# Mutating a minibinder against a Gimesia zinc-finger protein

The surface covered by the binder consisted mostly of loops: a cysteine-bearing turn, an acidic turn with cysteines of its own, and a stretch carrying a phenylalanine and a glutamate. It belonged to the target, a transcription factor zinc-finger domain-containing protein from Gimesia, possibly represented here by a single domain. The 69-residue minibinder met it mainly through its third and fourth helices.

Target sequence: MFYYIEELCPICRTGLIGFRMCSDNKTIALLCDECGSVWLNFEEISVESALFPESPEYYVEQLQSSLALSTGAKWATKDEIDTAGFTNLIAGESDSISD

Starting binder: MSFDEFLDLFAEYVDDEEALRKIEEIRRLLREQGGGDDQRLFWRLLRRQLEDFPRYYRLAIMLWIRYMQ

Computed backbone of the complex, before any changes:
């Protein structure tokens, strides 16, 4: 289960963009649940601003942190999103298939 | 451009035999499970089948942006 923002993924146009707690257990990034595209600026969700970290770790140099479950990353909990100050961006919740 | 046409285009940039077999597997599974036009299924198959080929997966994203957007 994960919480997502209102915008659909501009890359695949069908994916939900969820709040991902990175492997540093501190940083929340945005991650498309379908194609794996990543956004760091929550105010700019565009094709041009997307990052495409590589499997299997989904490491993002700008964060010096990874987004894959195997690295300790996970979908952020409601409490983590609230603590980070992003409560107003939550549009809904969905069951995650995996990652 | 259809998903089949996209996979044909993508395959032109791939010279690894196993990766090409994965592309054909994507095509086959998409037809069997999604009738050839299920975009959510397409992306899940692409990501899963190319899991061991991250550079080809990234190439597929770049081609998608150029030709499918």
């Amino acid at each position: 289960m994960f919480y997502y923002i209102e915008e659909l993924c501009p890359i695949c146009r069908t994916g939900l963009i969820g709040f991902r707690m990175c492997s540093d257990n501190k940083t929340i990034a945005l991650l498309c649940d379908e194609c794996g595209s990543v956004w760091l600026n929550f105010e700019e969700i565009s094709v041009e601003s997307a990052l495409f970290p590589e499997s299997p770790e989904y490491y993002v140099e700008q964060l010096q942190s990874s987004l894959a479950l195997s690295t300790g990353a996970k979908w952020a909990t409601k409490d983590e999103i609230d603590t980070a100050g992003f409560t107003n961006l939550i549009a809904g919740e969905s069951d995650s298939i995996s990652d | 451009m259809s998903f089949d046409e996209f996979l044909d285009l993508f395959a032109e940039y791939v010279d690894d035999e196993e990766a090409l077999r994965k592309i054909e597997e994507i095509r086959r599974l998409l037809r069997e499970q999604g009738g050839g036009d299920d975009q959510r299924l397409f992306w899940r198959l692409l990501r899963r089948q190319l899991e061991d080929f991250p550079r080809y997966y990234r190439l597929a994203i770049m081609l998608w942006i150029r030709y499918m957007q």

All structures and binding effects described here were inferred by computation, not observed. A script chose the mutations, and each mutant was built on and compared with the current lead, the best design up to that point.

## Glutamate in place of Arg58

The binder's Arg58, in helix 4, hydrogen-bonded to the backbone of target Phe52 and lay against target Glu54 in a salt bridge. As long as glutamate replaced it, the binder was predicted to underperform the current lead, still the starting design. Those contacts vanished, and Glu58 sat close to Glu54, probably trading attraction for repulsion. Hydrogen bonding to target Thr14 also shifted from binder Arg40 to Gln39.

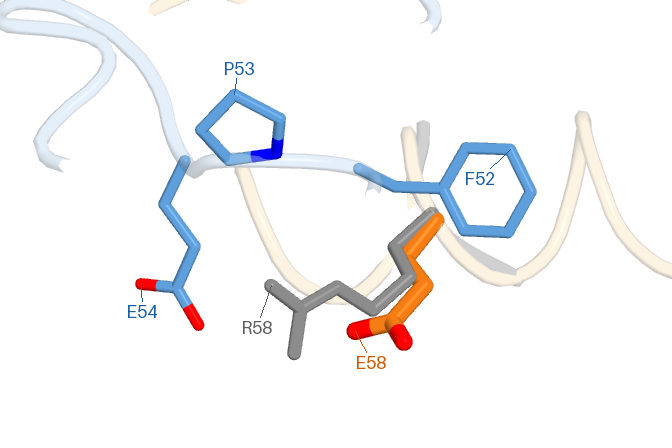
Glutamate in place of Arg58 near target Phe52, Pro53 and Glu54, with the old side chain gray, the new one orange and target residues blue. Each close-up shows one of several predicted models, with close polar atoms joined by dashes; the text counts only contacts that most of the models share.

## Tyrosine in place of Trp43

The binder's Trp43, in helix 3, rested on target Cys12 and Cys35. If tyrosine were put there, the prediction ran, binding would be badly compromised. No reliable complex emerged. The broad indole ring may have spanned the two cysteine turns in a way that a smaller phenol could not.

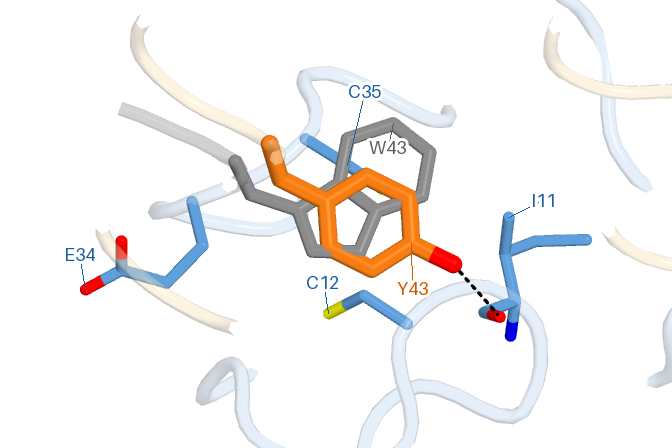
Tyrosine in place of Trp43, with target Ile11, Cys12, Glu34 and Cys35.

## Histidine in place of Arg47

From helix 3, the binder's Arg47 hydrogen-bonded to the backbone of target Asp33 and Glu34 and leaned on Glu34. Once histidine was introduced, the modelled grip was far looser than the current lead's. The binder could not be placed with confidence. Short and mostly neutral, histidine probably lacked the reach and charge to engage this acidic turn.

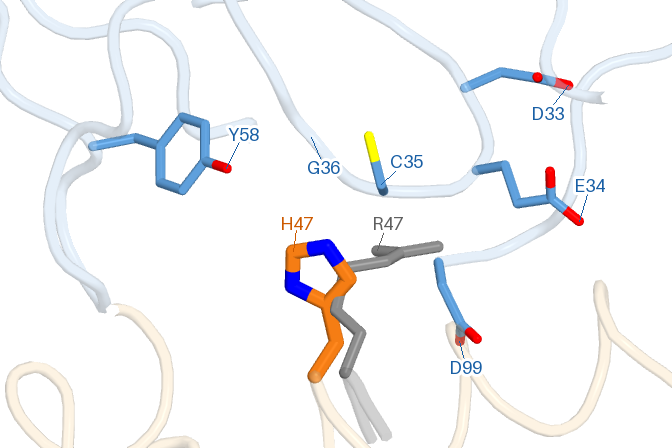
Histidine in place of Arg47, with target Asp33, Glu34, Cys35, Gly36 and Tyr58.

## Proline in place of Arg48

The binder's Arg48, also in helix 3, had no lasting contact with the target. With proline included, the binder was expected to fall far short of the current lead. Its position on the target became uncertain. Proline lacks a backbone amide hydrogen and likely distorted the helix right beside Arg47.

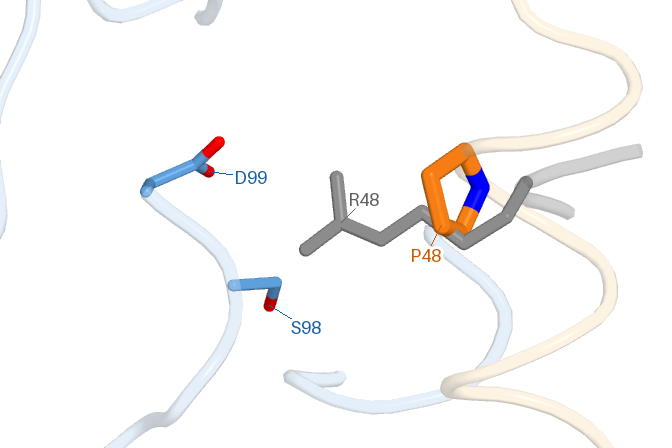
Proline in place of Arg48, with target Ser98 and Asp99.

## Methionine in place of Gln39 and tyrosine in place of Arg40

In helix 3, the binder's Gln39 hydrogen-bonded to the backbone of target Cys12 and touched Thr14, while its Arg40 bonded to the Thr14 backbone and touched target Glu34. If both mutations were made, computed binding would be severely weakened. No dependable arrangement was found. Lost polar contacts or added bulk could have been responsible, and neither mutation was tested alone.

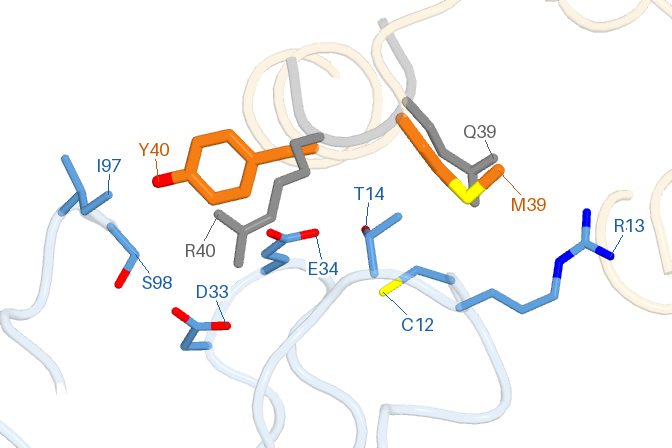
Methionine in place of Gln39 and tyrosine in place of Arg40, with target Cys12, Arg13, Thr14, Asp33 and Glu34.

## Alanine in place of Arg40

This mutant trimmed the binder's Arg40, which reached target Thr14 and Glu34, to a methyl group. Once alanine was in place, the binder was predicted to grip about as tightly as the current lead, which was retained. Ala40 only grazed those residues. The arginine's contacts apparently added little in this design, perhaps because binder Arg44 also paired with Glu34.

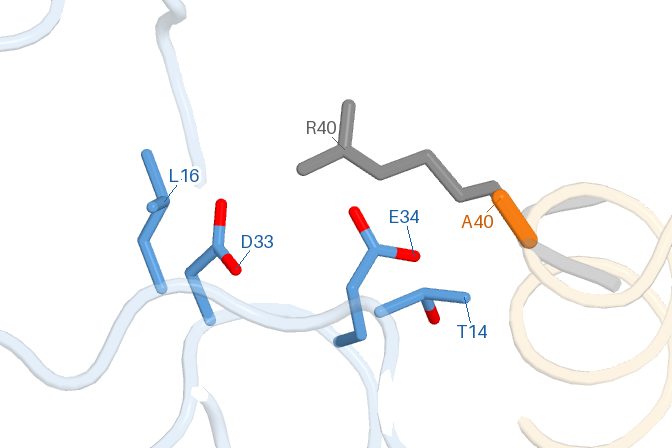
Alanine in place of Arg40, with target Thr14, Leu16, Asp33 and Glu34.

## Isoleucine in place of Met62

The binder's Met62, in helix 4, just brushed target Phe52. As long as isoleucine stood there, the binder was expected to trail the current lead. Ile62 made no persistent contact with the target, suggesting that its shorter, branched side chain could not reach the ring.

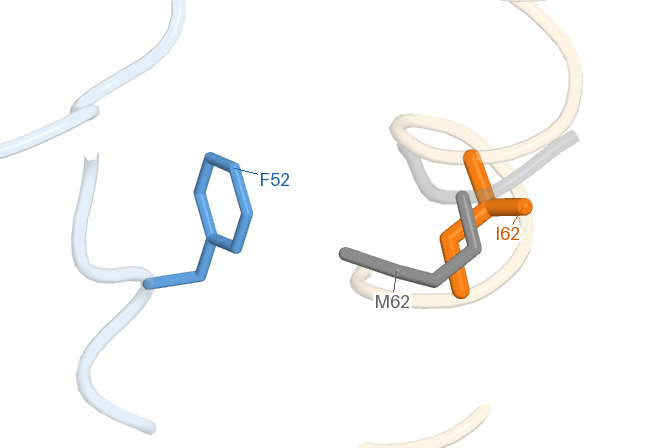
Isoleucine in place of Met62, with target Phe52.

## Asparagine in place of Gln49 and phenylalanine in place of Met62

The binder's Gln49, in helix 3, had no steady partner on the target, and its Met62 lay at the fringe of target Phe52. If these mutations were made together, predicted binding would improve, so this mutant became the current lead. Asn49 stayed out of contact, while Phe62 settled against Phe52. Aromatic packing was the likelier source of the gain, although the two mutations were never separated.

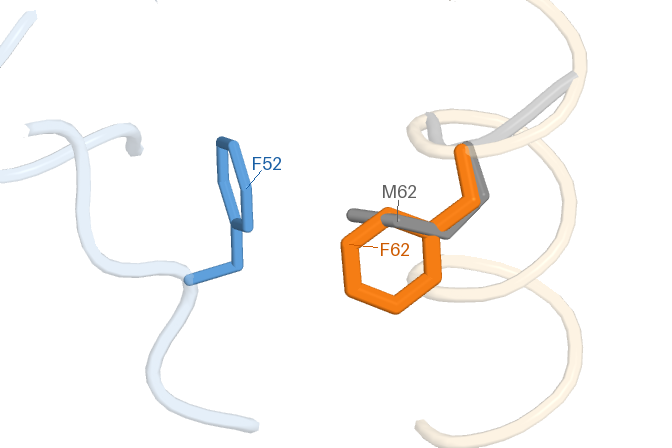
Phenylalanine in place of Met62, with target Phe52.

## Glutamine in place of Arg40

In the current lead, the binder's Arg40 lay against target Glu34 and formed a salt bridge with it. Once glutamine took over, the computed grip was much looser. Gln40 still touched Glu34, but without the charge pairing. That loss was an incomplete explanation, since alanine, also uncharged, had been tolerated in the starting design. The position may have mattered more in this background.

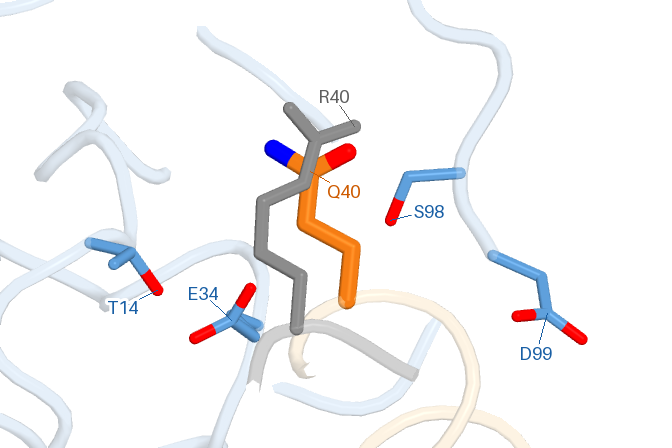
Glutamine in place of Arg40, with target Thr14 and Glu34.

## Leucine in place of Ile65

The binder's Ile65, in helix 4, nestled against target Ile11 and Val47. With leucine included, the binder was predicted to lag far behind the current lead. Leu65 touched the same residues, and binder Gln39 gained a hydrogen bond to target Thr14, so the contacts did not explain the drop. The patch may have been sensitive to side-chain branching.

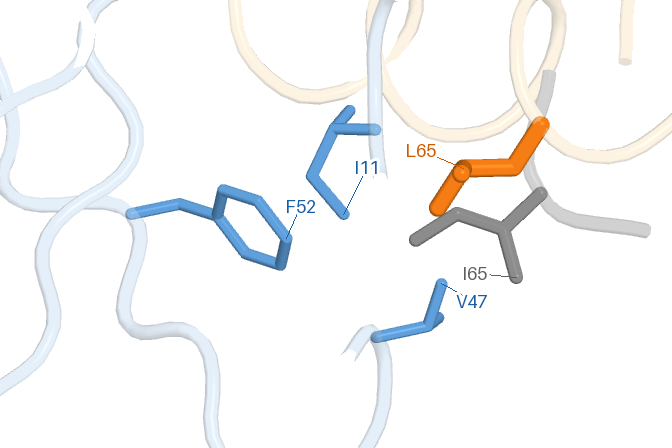
Leucine in place of Ile65, with target Ile11, Val47 and Phe52.

## Tyrosine in place of Pro54 and isoleucine in place of Arg55

At the start of helix 4, the binder's Pro54 rested on target Glu54, which its Arg55 touched only lightly. If both were replaced, modelled binding would suffer heavily. The complex could no longer be predicted with confidence. The pair removed a proline suited to starting a helix and a positive charge near an acid, and either might have mattered.

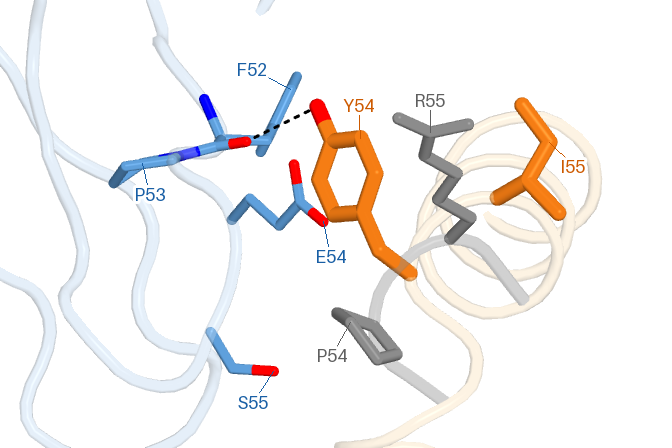
Tyrosine in place of Pro54 and isoleucine in place of Arg55, with target Phe52, Pro53, Glu54 and Ser55.

## Tyrosine in place of Trp64

The binder's Trp64, in helix 4, donated a hydrogen bond to the backbone of target Ile11. Once tyrosine was substituted, the binder was expected to grip more tightly, and this mutant became the current lead. Tyr64 lost that bond and only skimmed target Ile11 and Cys12. Meanwhile, binder Arg44 came to rest on target Glu34, and binder Gln69 exchanged a hydrogen bond to target Arg13 for packing against it. The smaller ring may have let the surrounding interface seat better.

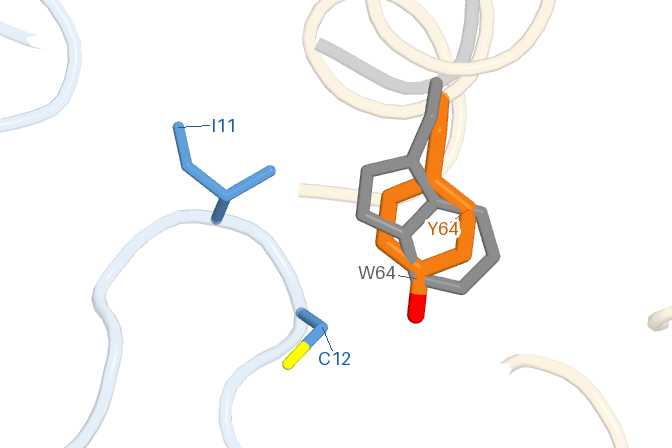
Tyrosine in place of Trp64, with target Ile11 and Cys12.

## Methionine in place of both Arg47 and Ile65

The binder's Arg47 now hydrogen-bonded to the target's Glu34 backbone and Tyr58 and lay on Cys35, while its Ile65 still met target Ile11 and Val47. As long as both methionines were present, the binder was predicted to underperform the current lead by a wide margin. It found no convincing placement. Methionine offered neither arginine's hydrogen bonding nor isoleucine's branched shape, but the blame could not be divided.

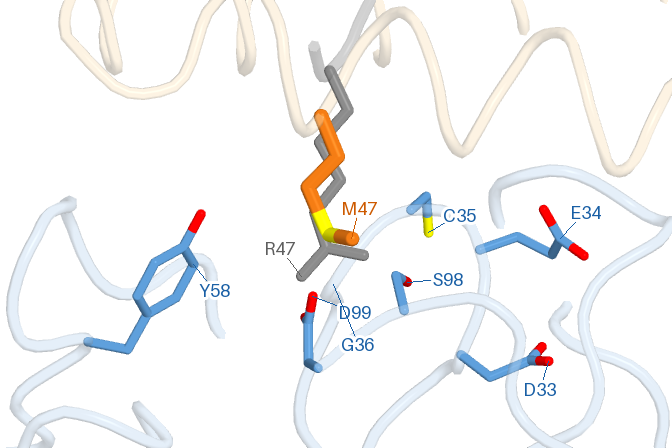
Methionine in place of Arg47, with target Asp33, Glu34, Cys35, Gly36 and Tyr58.

## Valine in place of Ile61

The binder's Ile61, in helix 4, pressed against target Phe52. If it were shortened to valine, computed binding would be greatly impaired. No trustworthy complex resulted. Removing even one carbon may have left a gap in a closely fitted hydrophobic contact.

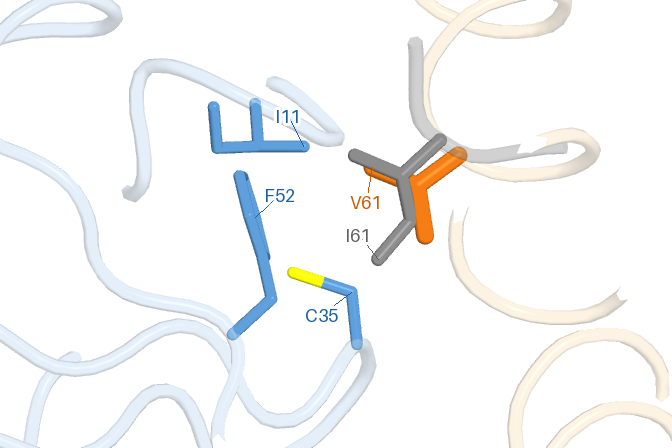
Valine in place of Ile61, with target Ile11, Cys35 and Phe52.

## Leucine in place of Gln69

The binder's C-terminal Gln69 hydrogen-bonded to the backbone of target Pro10 and Ile11 and lay against Arg13. Once leucine was installed, the predicted grip was far tighter, making this mutant the current lead. Leu69 gave up the hydrogen bonds but stayed on Arg13. Binder Arg40 stopped packing on target Glu34 and instead lay on Thr14, hydrogen-bonding to it and its backbone. Leucine plausibly suited the aliphatic stem of Arg13, and the rearrangement may have helped too.

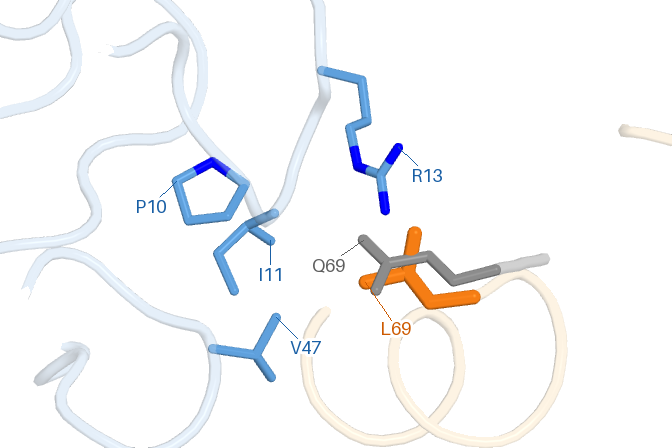
Leucine in place of Gln69, with target Pro10, Ile11, Arg13 and Val47.

## Lysine in place of Arg47 and histidine in place of Tyr64

The binder's Arg47 hydrogen-bonded to target Tyr58 and the Asp33 and Glu34 backbone, and lay across Glu34 and Cys35. Its Tyr64 made glancing contact with target Ile11. With both mutations included, the binder was expected to fall well below the current lead, and the loss was large. Lys47 only grazed target Glu34, Gly36 and Tyr58, whereas His64 hydrogen-bonded to the Ile11 backbone. Binder Arg40 and Trp43 also stopped packing on target Thr14 and Ile11, respectively. Lysine's charge probably could not replace arginine's bonding network, though histidine may have shared the blame.

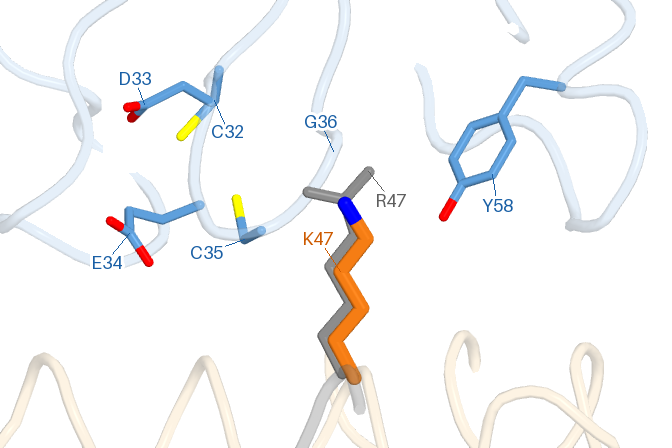
Lysine in place of Arg47, with target Asp33, Glu34, Cys35, Gly36 and Tyr58.

## The final design and what the target favored

The best design overall carried asparagine in place of Gln49, phenylalanine in place of Met62, tyrosine in place of Trp64 and leucine in place of Gln69. It was predicted to bind far better than the starting design, through a confidently modelled interface.

Final binder: MSFDEFLDLFAEYVDDEEALRKIEEIRRLLREQGGGDDQRLFWRLLRRNLEDFPRYYRLAIFLYIRYML

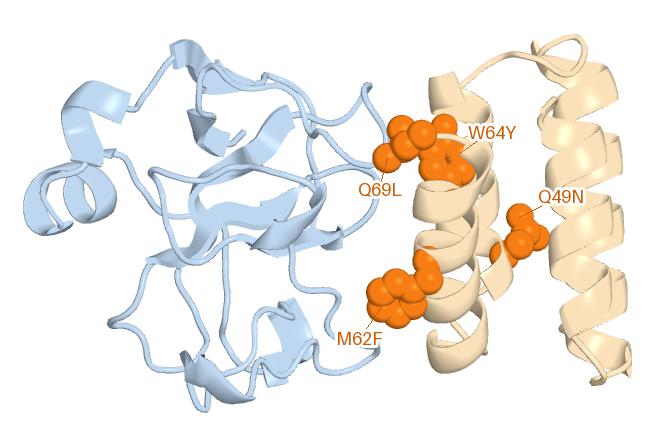
The final complex, with the target pale blue, the binder pale orange and side chains that differ from the start shown as orange spheres.

The predictions favored arginines facing the target's acidic residues: binder Arg47 at the Asp33 and Glu34 turn, and binder Arg58 at Glu54. Every mutant lacking Arg47 fared much worse. Binder Arg40 and Arg44 also formed salt bridges with target Glu34, although position 40 had once tolerated alanine.

They also favored closely fitted nonpolar side chains on the binder: Trp43 over the target's cysteines, Ile61 and Phe62 against target Phe52, Ile65 against target Ile11 and Val47, and Leu69 along target Arg13. Tyrosine was preferred to tryptophan at binder position 64. There and at position 69, a hydrogen bond to the target's backbone was dispensable.

The predictions argued against an acid facing target Glu54, proline at binder position 48, glutamine at 40, isoleucine at 62, and the paired mutations tried at 39 and 40 or at 54 and 55. Even seemingly conservative replacements of the binder's Trp43, Ile61 and Ile65 carried large predicted costs.